# Reading a minibinder's interface with a lipocalin-like protein

The surface this minibinder covers is mostly β-strand, with small polar side chains, scattered hydrophobic patches and flanking loops. It belongs to the target, a lipocalin-like domain-containing protein from Cytophagales. All structures and binding outcomes here are computer predictions, not measurements.

Target sequence: MSPHKLFWTALLIMLNVACSQSDDAVAPATEATLSADINGQSFTTGSAVSTYEKATKRLTVTGSTNTHQVGFTLVDFSGASAITLEDRLSNKSTGSYVDVKKNTMYTIQGGRTGTVTVTRFSGNVIEGTFSLKTYNSGDKTEVVVSNGQFKMPVENL

Starting binder: MKKVSAEELIELVKEEVGEDENVDAKVKQILDMLEKPVGGMLIGEENGEEIEYQLHLKVLEETEDTYKVTLTIFSQDFSKTYDLELEKQ

Each variant is made from, and compared with, the template: the best design so far.

## V38L and F74Y

Binder strand residue V38 grazes the target, while F74 rests on target V98, N103 and M105. Does binding get worse or better with V38L and F74Y?

Far worse, the prediction says. Y74 adds a hydrogen bond to target N103, but contacts with target V49 and N91 are lost elsewhere. Leucine may fit the strand poorly, though neither substitution is isolated.

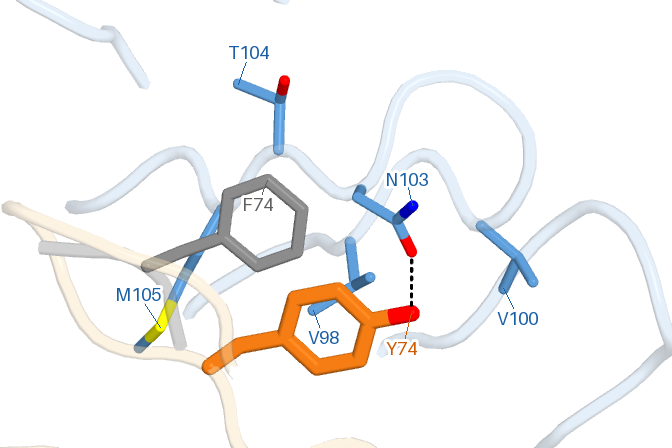
F74Y near target V98, N103 and M105, with the old side chain gray, the new orange and target residues blue. Here and below, any dashes link polar atoms that lie close in one sampled model; the description keeps to bonds found in a majority of the models.

## N22F

N22, in the binder's second helix, hydrogen-bonds to target E53 and touches L157. Does N22F make a weaker binder?

No, a stronger one is predicted, and it becomes the template. F22 gives up the hydrogen bond and lies against target E53, T56 and L157, probably burying more surface.

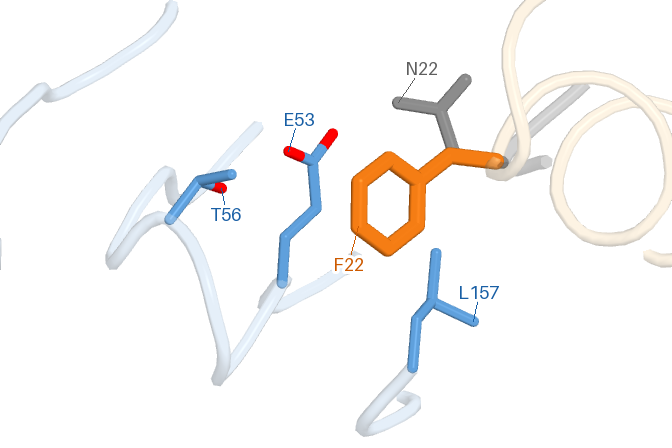
N22F beside target E53, T56 and L157.

## Q29W and M41N

Binder Q29 touches target V49 and bonds to the S50 backbone; binder M41 lies on target T60, G71 and F72. Is Q29W with M41N better, worse or the same?

About the same in predicted binding, so the template stays. W29 moves to target E155, while N41 trades target F72 for another hydrogen bond to T62. Gains and losses may cancel.

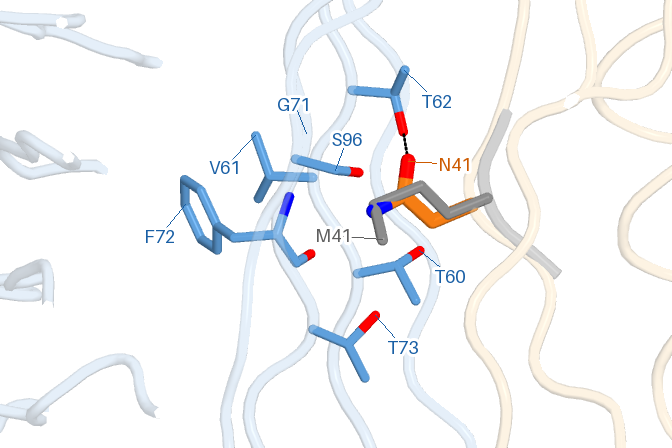
M41N among target T60, T62, G71 and F72.

## E49P and F74W

Binder strand residue E49 brushes target L89, and F74 covers target V98, N103 and M105. Would E49P with F74W make binding worse or better?

Far worse, as modelled. No reliable bound arrangement emerges, so contacts cannot explain it. Proline could disrupt the strand, or tryptophan could be too bulky.

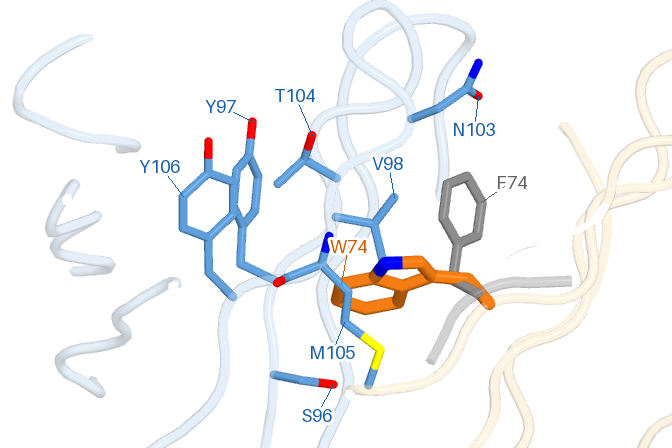
F74W, laid onto the template's pose, near target V98, N103 and M105.

## K26L and P37L

Binder K26 forms a salt bridge with target E53 and touches T51 and L157; the binder's loop residue P37 meets target T65 and N66. Does binding fall or rise with K26L and P37L?

It is predicted to fall sharply. L37 keeps the loop's contacts and adds target S64, but L26 holds nothing steadily. Losing the salt bridge or proline's rigidity could be responsible.

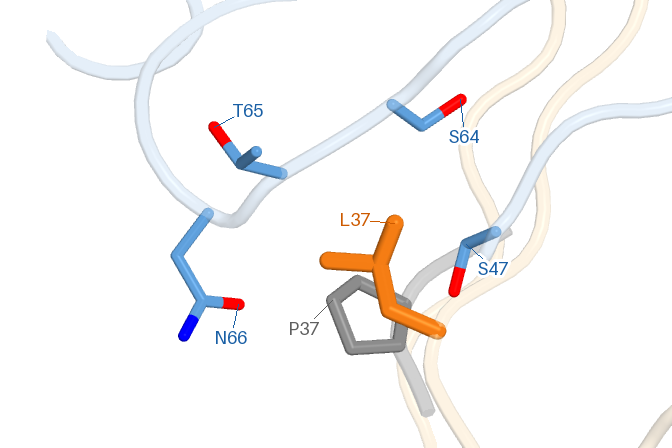
P37L beside target S47, S64, T65 and N66.

## V38Q and F74I

Binder V38 skims target S47, V49, S64 and Q69, while F74 sits on the target's V98 patch. Do V38Q and F74I weaken binding?

Yes, the model expects weaker binding. I74 still reaches the patch and adds target T104, but binder Q54 loses its bond to the target's S96 backbone. Either the missing ring or the polar Q38 may be costly.

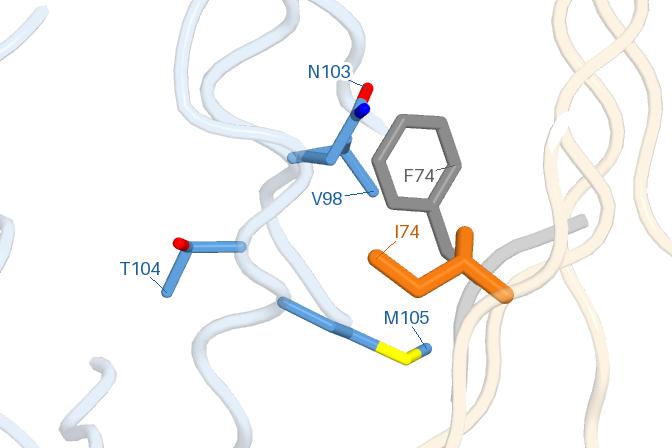
F74I near target V98, N103, T104 and M105.

## Q76E

Binder loop residue Q76 leans on target R88 and T107. Is Q76E better than the template, worse or the same?

Much the same by prediction, and it is not kept. E76 gains a salt bridge with target R88 and a hydrogen bond to Q109, perhaps only repaying the cost of desolvating its charge.

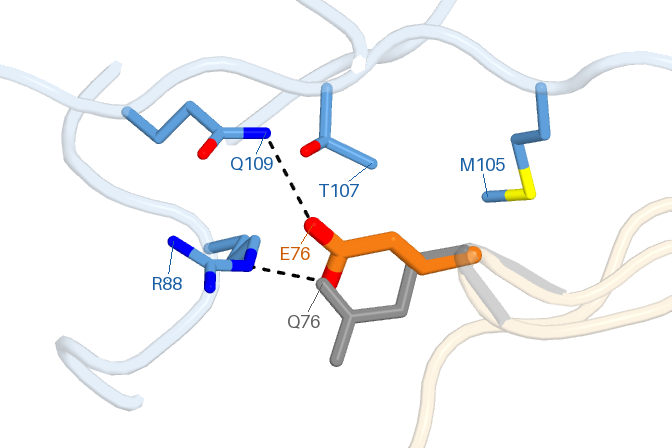
Q76E beside target R88, T107 and Q109.

## Q29I and S79N

Binder helix residue Q29 contacts target V49 and S50, and strand residue S79 bonds to the target's N103 backbone. Would Q29I with S79N hurt binding or help it?

Most likely neither. N79 preserves serine's contacts, while I29 shifts to target E155, apparently an even exchange.

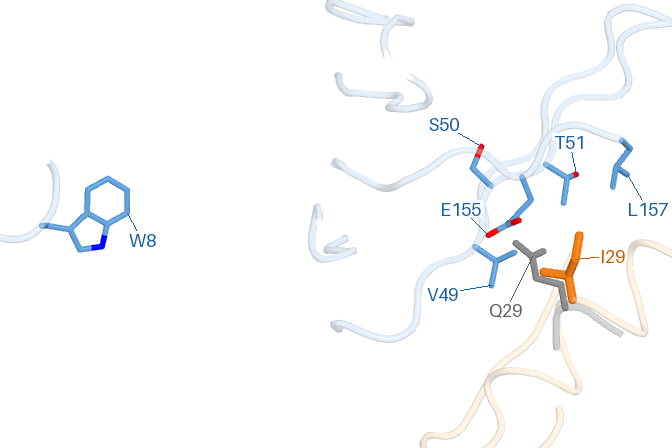
Q29I near target V49, S50 and E155.

## A25V and E35I

Binder helix residue A25 sits against target L157; the binder's loop residue E35 has no lasting partner. Does binding get worse or better with A25V and E35I?

Much worse, most likely. V25 still touches L157, but the binder shifts, losing contacts with target T51 and R58. Valine may act as a wedge, though E35I could contribute.

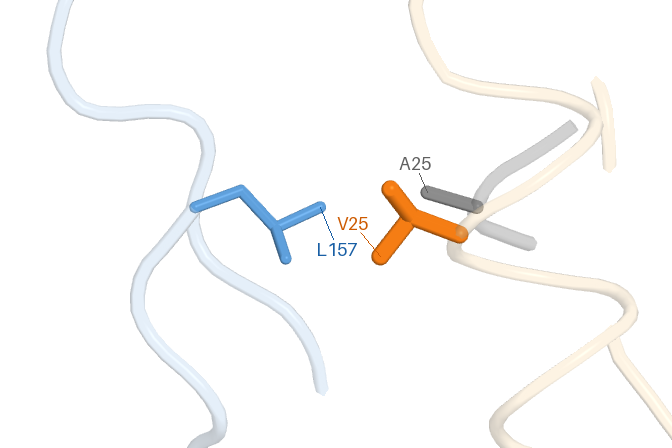
A25V beside target L157.

## L55R

Binder strand residue L55 hydrogen-bonds through its backbone to target Q69. Does L55R make a weaker binder?

Yes, a far weaker one is predicted. The bond survives, and binder D20 approaches the like-charged target E53. That approach also accompanies the neutral Q29W and M41N variant, so it explains little; leucine may instead support the binder's fold.

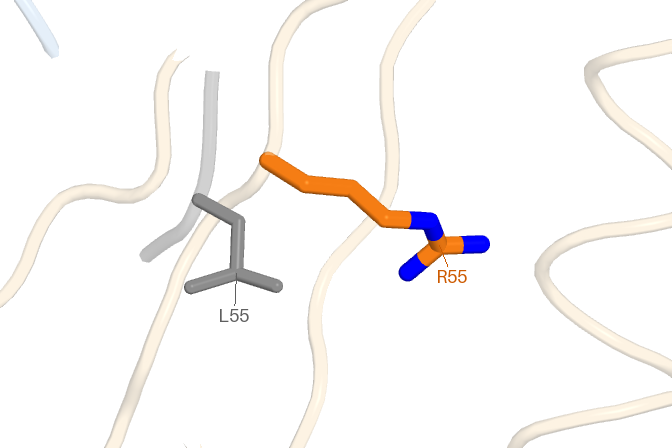
L55R, with no target residue close enough to draw.

## E35F

Binder E35 makes no steady target contact from its loop. Is E35F better, worse or the same?

Worse, by prediction. F35 finds no partner either, so the contacts leave this unexplained.

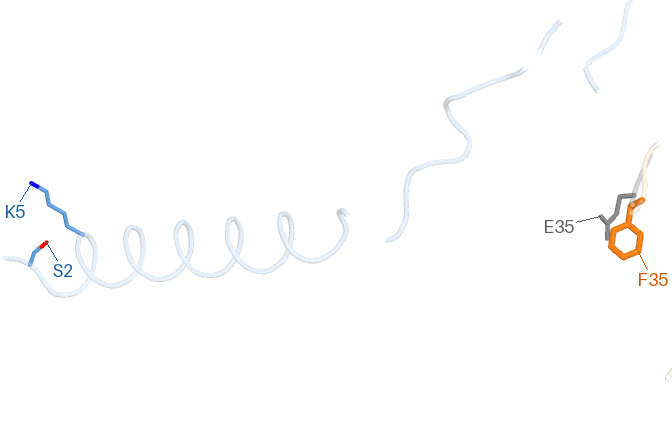
E35F with target S2 and K5.

## E52L and F74Y

Binder strand residue E52 hydrogen-bonds to target S96 and, like binder F74, touches target M105. Would E52L with F74Y make binding worse or better?

Better, as computed, and both substitutions join the template. L52 rests on target T94 and M105, while Y74 adds a hydrogen bond to target N103. Leucine plausibly suits these methyl-bearing neighbors better than a carboxylate does, though neither substitution is tested alone. Tyrosine's presence here casts suspicion on V38L in the earlier pairing.

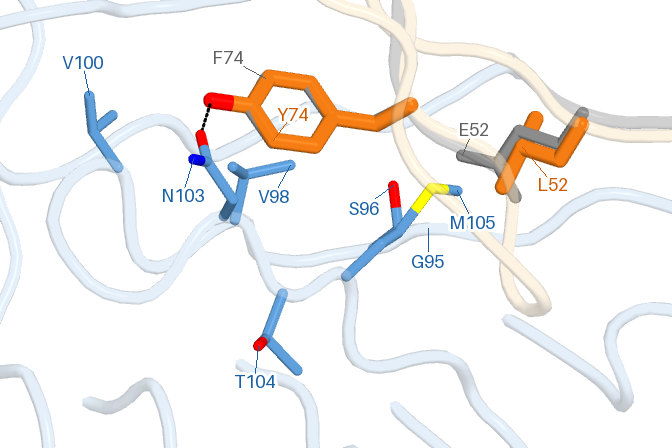
E52L and F74Y near target S96, V98, N103 and M105.

## Q76E with L52 and Y74 in place

Binder Q76 now hydrogen-bonds to target R88 and T107. Does binding get worse or better with Q76E here?

Most likely neither. E76 again pairs with target R88 and Q109, seemingly swapping one adequate polar arrangement for another.

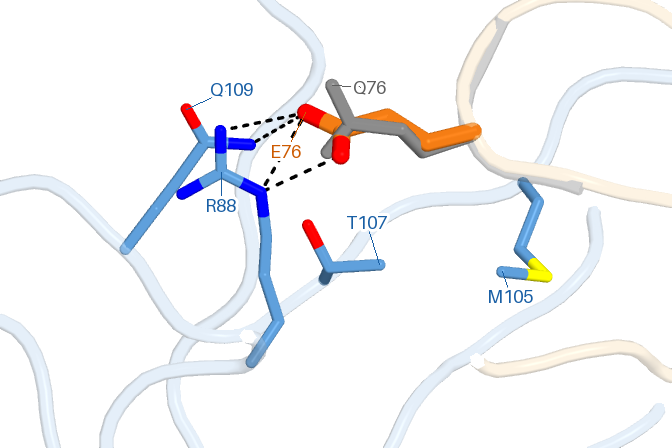
Q76E among target R88, T107 and Q109.

## Q29M

Binder Q29 still touches target V49 and bonds to the S50 backbone. Does Q29M weaken binding?

No, predicted binding is about unchanged. M29 spreads over target V49, T51 and E155, which may offset the lost hydrogen bond.

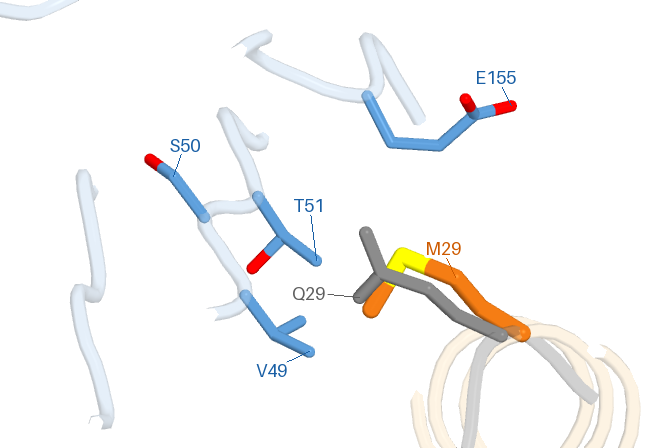
Q29M beside target V49, S50, T51 and E155.

## K26Y and Q54M

Binder K26 pairs with target E53, and the binder's strand residue Q54 hydrogen-bonds to target Q69 and S96. Is K26Y with Q54M better, worse or the same?

Worse, the model predicts. Y26 has no stable contact, M54 keeps its packing without the hydrogen bonds, and backbone bonds to target N91 disappear. Any of these losses could matter.

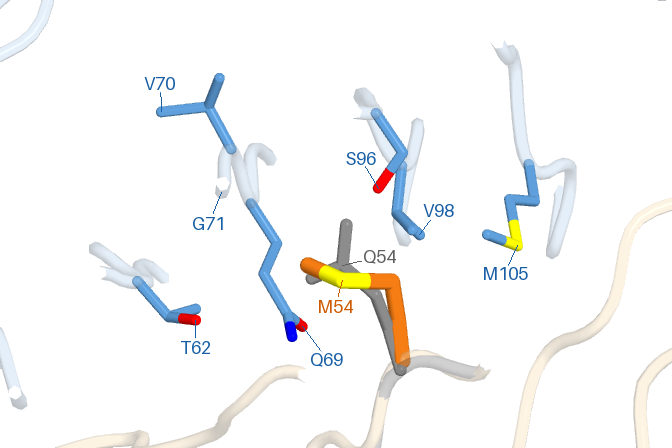
Q54M near target Q69, S96, V98 and M105.

## Q54M and Q76E

Binder Q54 bonds to target Q69 and S96, and binder Q76 to target R88 and T107. Would Q54M with Q76E hurt binding or help it?

Neither is expected. M54 lies on target Q69, V98 and M105, and E76 forms its salt bridge. Since Q76E alone changes little, packing seems sufficient at position 54, pointing to K26Y as the previous variant's liability.

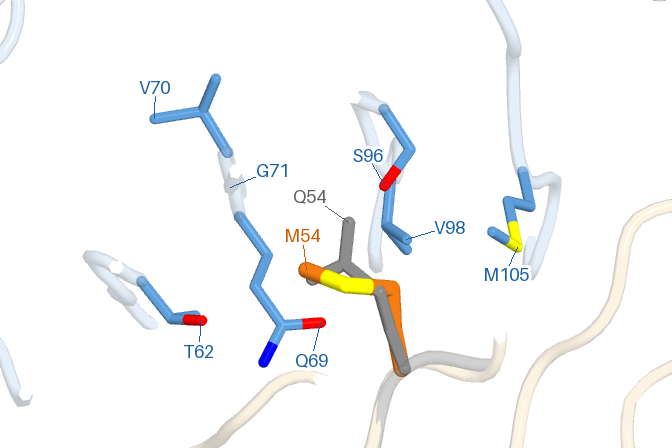
Q54M among target Q69, S96, V98 and M105.

## What the target wants

The best design carries N22F, E52L and F74Y, and is predicted to bind far better than the starting binder.

Final sequence: MKKVSAEELIELVKEEVGEDEFVDAKVKQILDMLEKPVGGMLIGEENGEEILYQLHLKVLEETEDTYKVTLTIYSQDFSKTYDLELEKQ

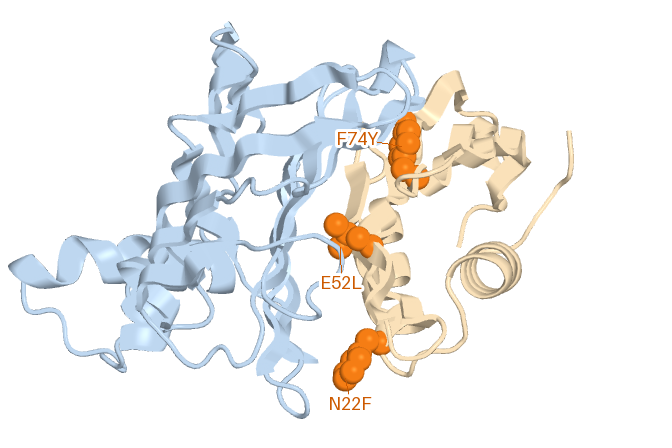
The final complex, target pale blue and binder pale orange, with side chains that differ from the start as orange spheres.

The predictions favor backbone hydrogen bonds from binder positions 37, 39 and 41 to target S47, S64 and T62, supported by side-chain packing. Around target E53 and L157, they favor an aromatic ring at binder position 22, the only gain traced to a single substitution, and probably a small residue at 25 and lysine at 26. Around target M105, they favor leucine at 52 together with tyrosine at 74.

Binder positions 29, 54 and 76 appear tolerant, and an added salt bridge at 76 brings no predicted gain. The predictions disfavor arginine at 55 and hydrophobic residues at 35, even though neither side chain holds the target. On the less certain evidence of paired substitutions, they also favor keeping V38 and P37 and avoiding proline at 49 and tryptophan or isoleucine at 74.